Side-chain replacements in a nanobody against a MOSC domain-containing protein

An aspartate in a loop, close to a histidine and an isoleucine, marked this site on a MOSC domain-containing protein from the Terrabacteria group. The binder was a nanobody, and both chains were numbered sequentially, without an antibody numbering scheme. All structures, and all verdicts on whether binding rose, fell or held steady, came from computation rather than measurement.

Target sequence: MVRVSNVWVSPAKNSGRMDPRDRVQAIENHGLDGCAHARPGTKRQVLFASVEHLRAVGVEPGLTRENFTVEGADVEQWPVGQQVKVGEALFEITMVCDPCSRMDEIRPGLQEELMNRRGMLARVIETGEVAAGDEIQLL

Starting nanobody: DVQLQASGGGSVQAGGSLRLSCVASQNIFSFLVMGWYRQVPGSQRERVALIYKDWLTYAGSVEGRFTISRDNAKNSIYLQMNNLKPEDSAVYYCRAFRRGSYWGQGTQVTVSS

In the starting model, the target's D33 met the nanobody's L32 in CDR1 and its Y52 and K53 in CDR2. Framework R47 formed a salt bridge with target E28, and CDR3 lay against target R23, T127 and E129. Each candidate was made from the working design, the best so far, and compared with it.

1. M34→L changed a CDR1 residue that had no steady contact with the target. Predicted binding was stronger, and this became the working design. L34 made no lasting contact either, but the pose shifted. Binder L32, Y37 and W55 gained contacts with target I27, E28 and R39, respectively, while V33, R99 and G100 lost contacts with target T127, R23 and E129. This position usually faces a nanobody's core, so leucine may have acted by resettling the loops.

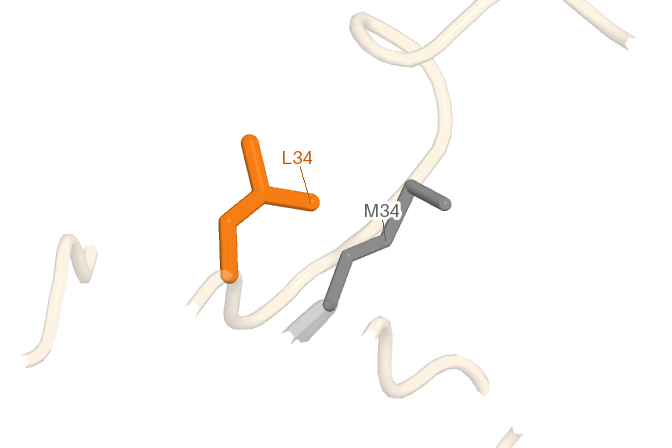
M34→L, with no target residue near enough to draw; in the close-ups the old side chain is gray, the new one orange and the target blue. Only one of the repeated predictions is pictured each time, with dashes for its possible hydrogen bonds; the discussion ignores those that don't recur across predictions.

2. Y52→S + F97→L replaced two aromatic residues. Y52 had rested on target I27, H30 and D33 and hydrogen-bonded to D33, while F97 in CDR3 had covered target Q25, T127 and G128. The pair was computed to be highly unfavorable and was dropped. No reliable pose emerged, perhaps because too much packing surface was removed.

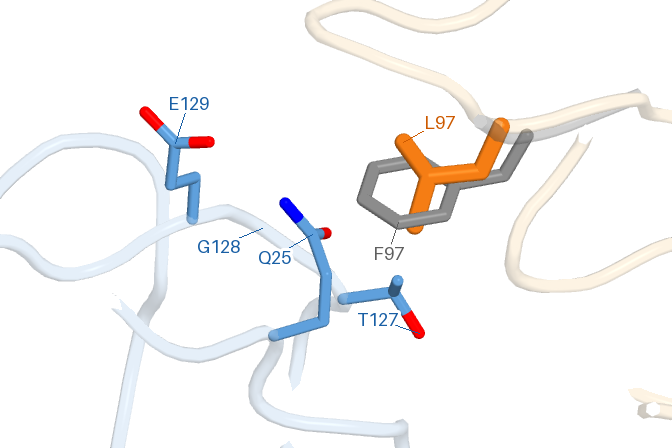
F97→L beside target Q25, T127, G128 and E129.

3. L32→H + R95→Y altered CDR1 and CDR3. L32 had touched target Q25, I27 and D33, and R95 had a salt bridge to target E28 and a hydrogen bond to the backbone of T127. Computed binding went down sharply, so neither was kept. The model could not place the nanobody with confidence. A polar ring against isoleucine, or the loss of arginine's charge and reach, could have been responsible.

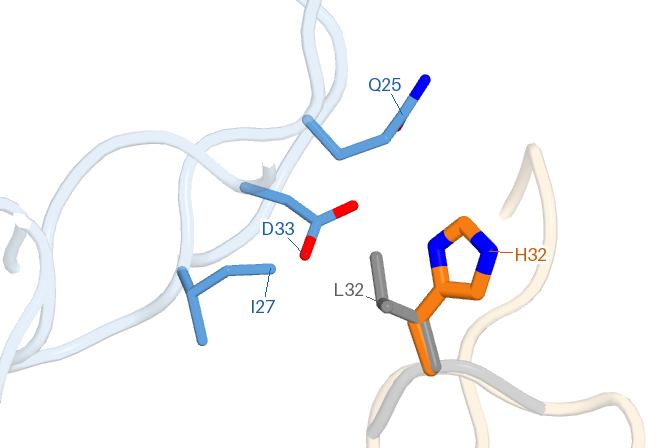
L32→H laid onto the earlier design's pose, with target Q25, I27 and D33.

4. F97→N + R99→E removed the ring over target Q25, T127 and G128 and reversed a CDR3 charge. R99 had formed a salt bridge with target E129 while lying near the like-charged R23. The candidate was predicted to bind far worse and was discarded. Its pose was uncertain. Glutamate might have suited R23, but it would probably repel E129, and asparagine offered little nonpolar surface.

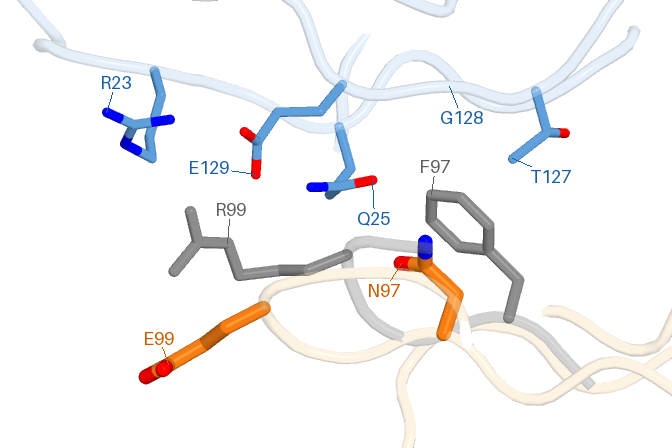
F97→N + R99→E with target R23, Q25, T127, G128 and E129.

5. T57→L + R98→Q changed a CDR2 threonine that touched target P40 and a CDR3 arginine with no stable contact. Together they were predicted to stabilize the complex, and both entered the working design. L57 lay against target E28, Q98 stayed out of contact, and the links from binder Y37 to E28 and W55 to R39 disappeared. Leucine may have suited the aliphatic part of the glutamate, though its effect was not separated from that of Q98.

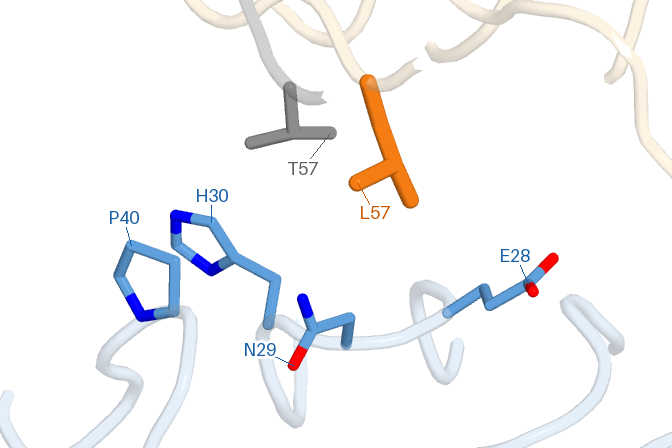
T57→L among target E28, N29, H30 and P40.

6. R95→T + R99→S shortened two CDR3 arginines. R95 had leaned on target T127 and hydrogen-bonded to its backbone, while R99 had touched target R23 and paired with E129. Predicted binding was weaker, and the working design stood. T95 had no persistent contact and S99 only grazed E129. Binder L32 also left target I27, and F97 left Q25 and G128, suggesting that the long side chains had helped seat their neighbors.

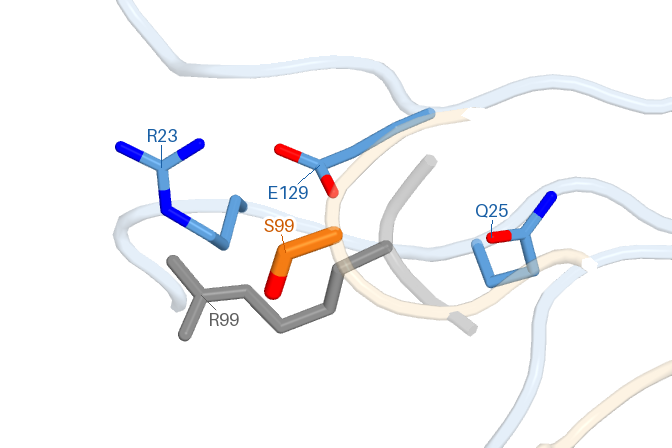
R99→S near target R23, Q25 and E129.

7. F97→L + R99→N again replaced the ring on target Q25, T127 and G128 and the arginine between R23 and E129. Computed binding was essentially unchanged, and the candidate was not adopted. L97 retained only Q25, and N99 brushed Q25 and E129. Binder L32 and V33 lost their packing on target I27, as did R47 on E28. The contacts did not explain why these losses cost so little, but the tolerance of L97 here cast suspicion on Y52→S in candidate 2.

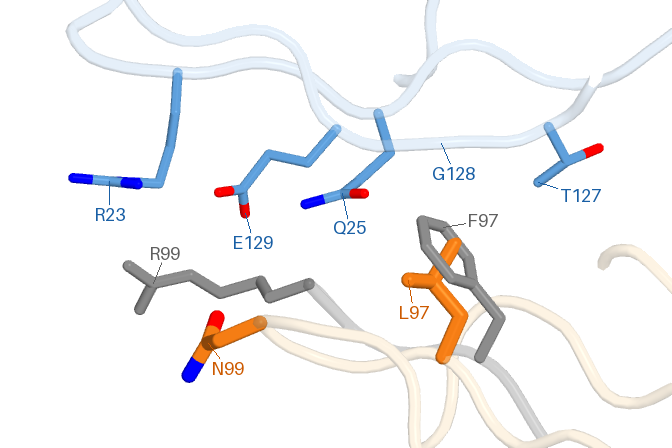
F97→L + R99→N with target R23, Q25, T127, G128 and E129.

8. V33→Q replaced a CDR1 valine that sat against target I27. This was predicted to destabilize the complex severely and was not kept. No dependable pose was found. A longer, polar side chain probably fitted poorly into a close hydrophobic contact.

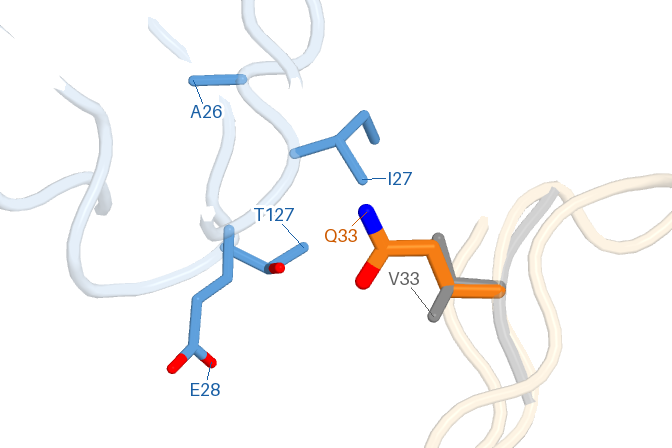
V33→Q laid onto the earlier design's pose, with target A26, I27, E28 and T127.

9. L57→F + R99→N enlarged the residue on target E28 and removed the arginine next to target R23 and E129. Predicted binding was much weaker, leaving the working design as it was. F57 lay on target N29 instead, N99 hydrogen-bonded to Q25, and binder Y37 and R95 gained polar links to E28. New contacts thus did not guarantee improvement. Since N99 had been tolerated in candidate 7, the bulky ring was the likelier cause.

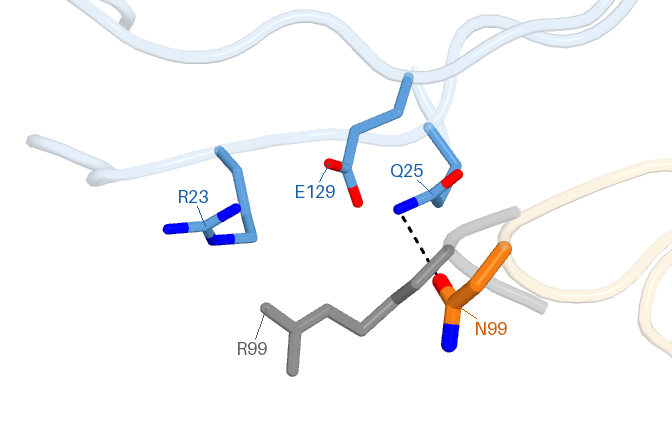
R99→N beside target R23, Q25 and E129.

10. W55→Q exchanged the CDR2 tryptophan that covered target H30 and P40. Computed binding fell steeply, and tryptophan was retained. The variant had no trustworthy pose. Histidine and proline rings pack well against a broad aromatic face, which an amide presumably could not supply.

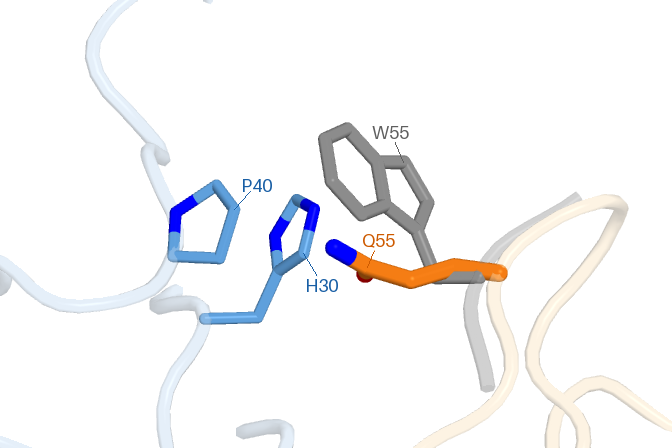
W55→Q laid onto the earlier design's pose, with target H30 and P40.

11. K53→Y + R99→Y put tyrosines in place of two cations, which had formed salt bridges with target D33 and E129, respectively. The result was computed to be strongly unfavorable and was set aside. Y53 hardly reached D33, while Y99 rested on target R23 and Q25. Aromatic packing apparently did not make up for the lost charge pairs.

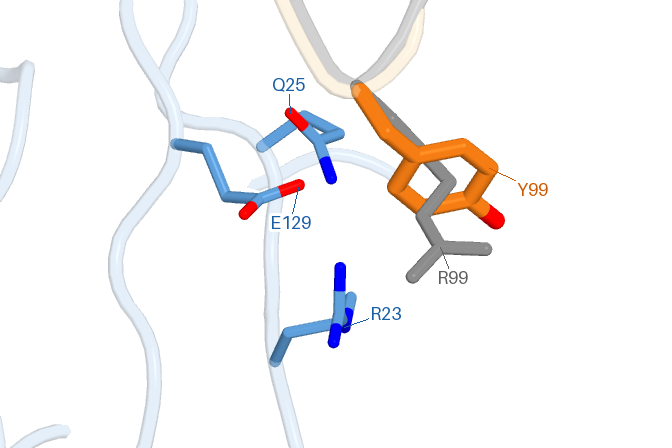
R99→Y with target R23, Q25 and E129.

12. Y52→V changed only the tyrosine that touched target I27 and H30 and hydrogen-bonded to D33. The nanobody was predicted to bind much worse, so tyrosine stayed. The model gave no convincing pose. Valine was hydrophobic, but probably too short to span these residues, and it had no hydroxyl for the aspartate.

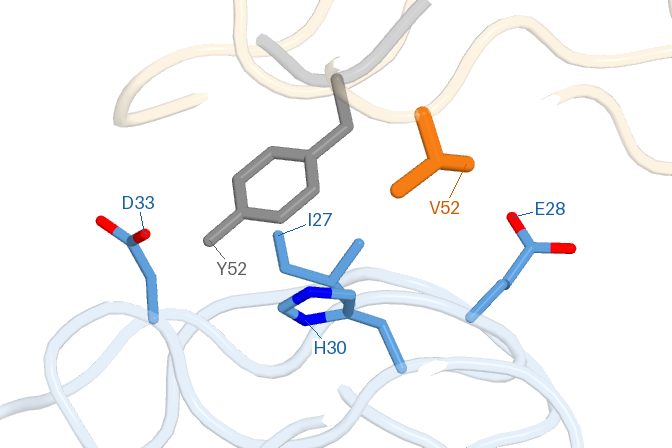
Y52→V among target I27, E28, H30 and D33.

13. F29→S + G100→T changed a CDR1 and a CDR3 residue, neither in steady contact with the target. Computed binding went up, and both were carried into the working design. The new residues also made no regular contact, so the interface offered no explanation. An effect on loop shape or flexibility was possible.

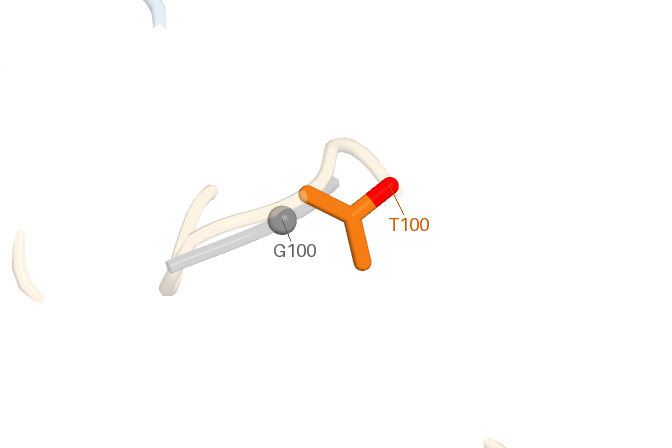
G100→T, with no target residue close enough to draw.

14. Y52→H + R99→Y replaced the tyrosine on target I27, H30 and D33 and the arginine that touched target R23 and paired with E129. The combination was predicted to destabilize the complex greatly and was dropped. No pose could be assigned with confidence. Histidine may have been too short and polar for tyrosine's place, although the missing salt bridge could also have contributed.

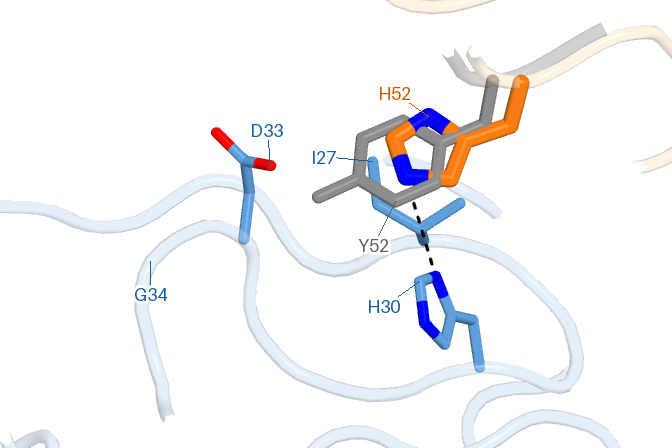
Y52→H beside target I27, H30, D33 and G34.

15. Y52→F + R95→K made two conservative replacements, removing the hydroxyl that bonded to target D33 and the guanidinium group of the residue bonded to the target's T127 backbone. Predicted binding was far weaker, and neither was kept. F52 still lay on I27, H30 and D33 but lacked the hydrogen bond, and K95 scarcely met T127. One or both hydrogen bonds therefore seemed important.

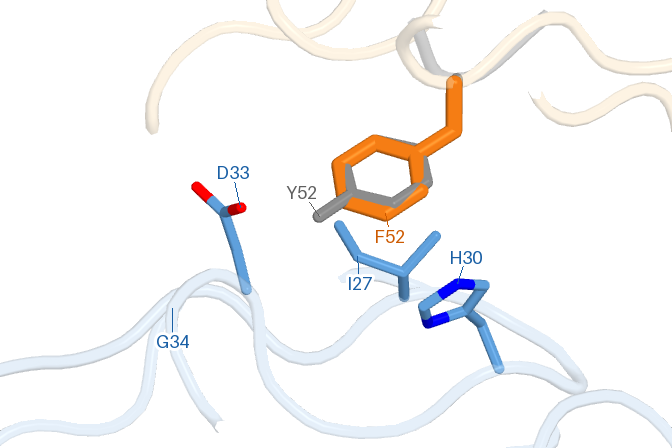
Y52→F with target I27, H30, D33 and G34.

16. W55→N replaced the indole that by then touched target N29, H30 and P40. Computed binding went down, and the working design was unchanged. N55 made only glancing contact with H30. As with glutamine, an amide seemed unable to cover this loop surface.

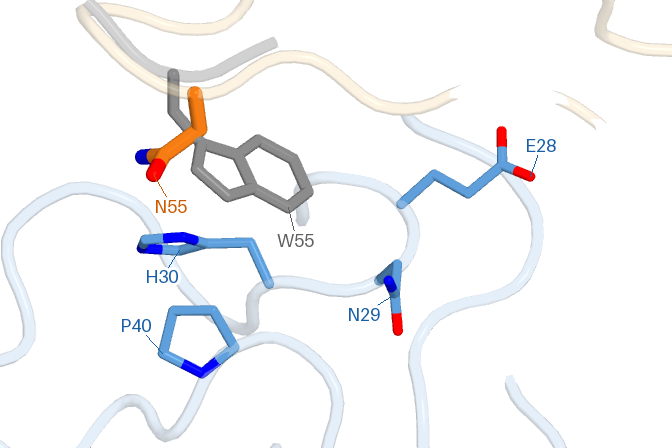
W55→N near target E28, N29, H30 and P40.

17. Y52→M + F97→Q removed the rings lying on target I27, H30 and D33 and on target Q25, T127 and G128. This candidate was predicted to bind far worse and was not adopted. Its placement was unreliable. Flexible side chains probably made poor substitutes for flat rings, and methionine could not donate a hydrogen bond to D33.

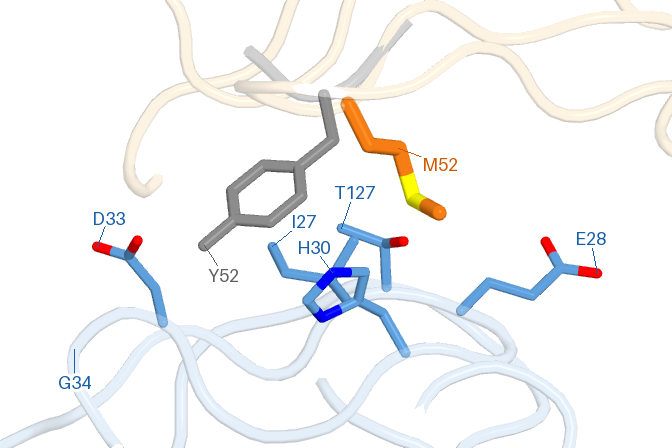
Y52→M laid onto the earlier design's pose, with target I27, E28, H30, D33, G34 and T127.

The best design overall was candidate 13, carrying F29→S + M34→L + T57→L + R98→Q + G100→T. Its predicted binding was much stronger than that of the starting nanobody, and its interface was modelled with confidence.

Final nanobody: DVQLQASGGGSVQAGGSLRLSCVASQNISSFLVLGWYRQVPGSQRERVALIYKDWLLYAGSVEGRFTISRDNAKNSIYLQMNNLKPEDSAVYYCRAFQRTSYWGQGTQVTVSS

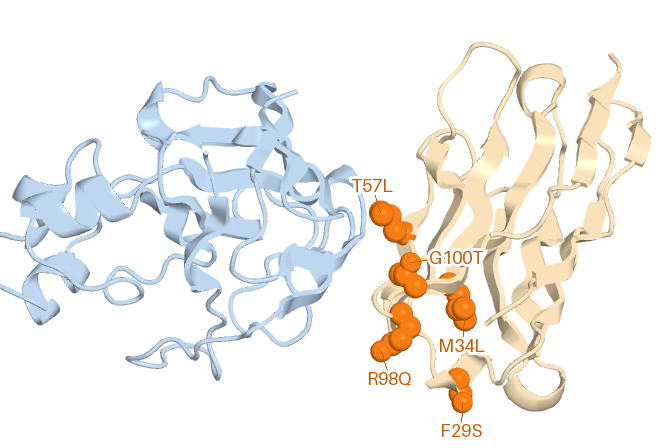
The whole final complex, with the target pale blue, the binder pale orange and the side chains that differ from the start as orange spheres.

For this target, the predictions favored tyrosine at binder position 52, with its ring on target I27 and H30 and its hydroxyl on D33, and tryptophan at 55 across target N29, H30 and P40. They also favored a compact hydrophobic residue, V33, against target I27. Single replacements supported these three choices.

Evidence from paired replacements favored keeping binder L32 on target I27, K53 by D33, R95 at the T127 backbone and L57 on E28. Binder R47 also paired with E28 but was never varied. F97 and R99 covered the target's Q25, T127 and E129 region, although leucine and asparagine together were tolerated there.

The predictions argued against shrinking the CDR2 aromatics, placing polar side chains against target I27 and, less certainly, removing the cations facing D33 and the T127 backbone or putting a bulky ring at binder position 57. The computed gains came from leaving the central contacts in place and varying positions around them, most of which made no steady contact with the target.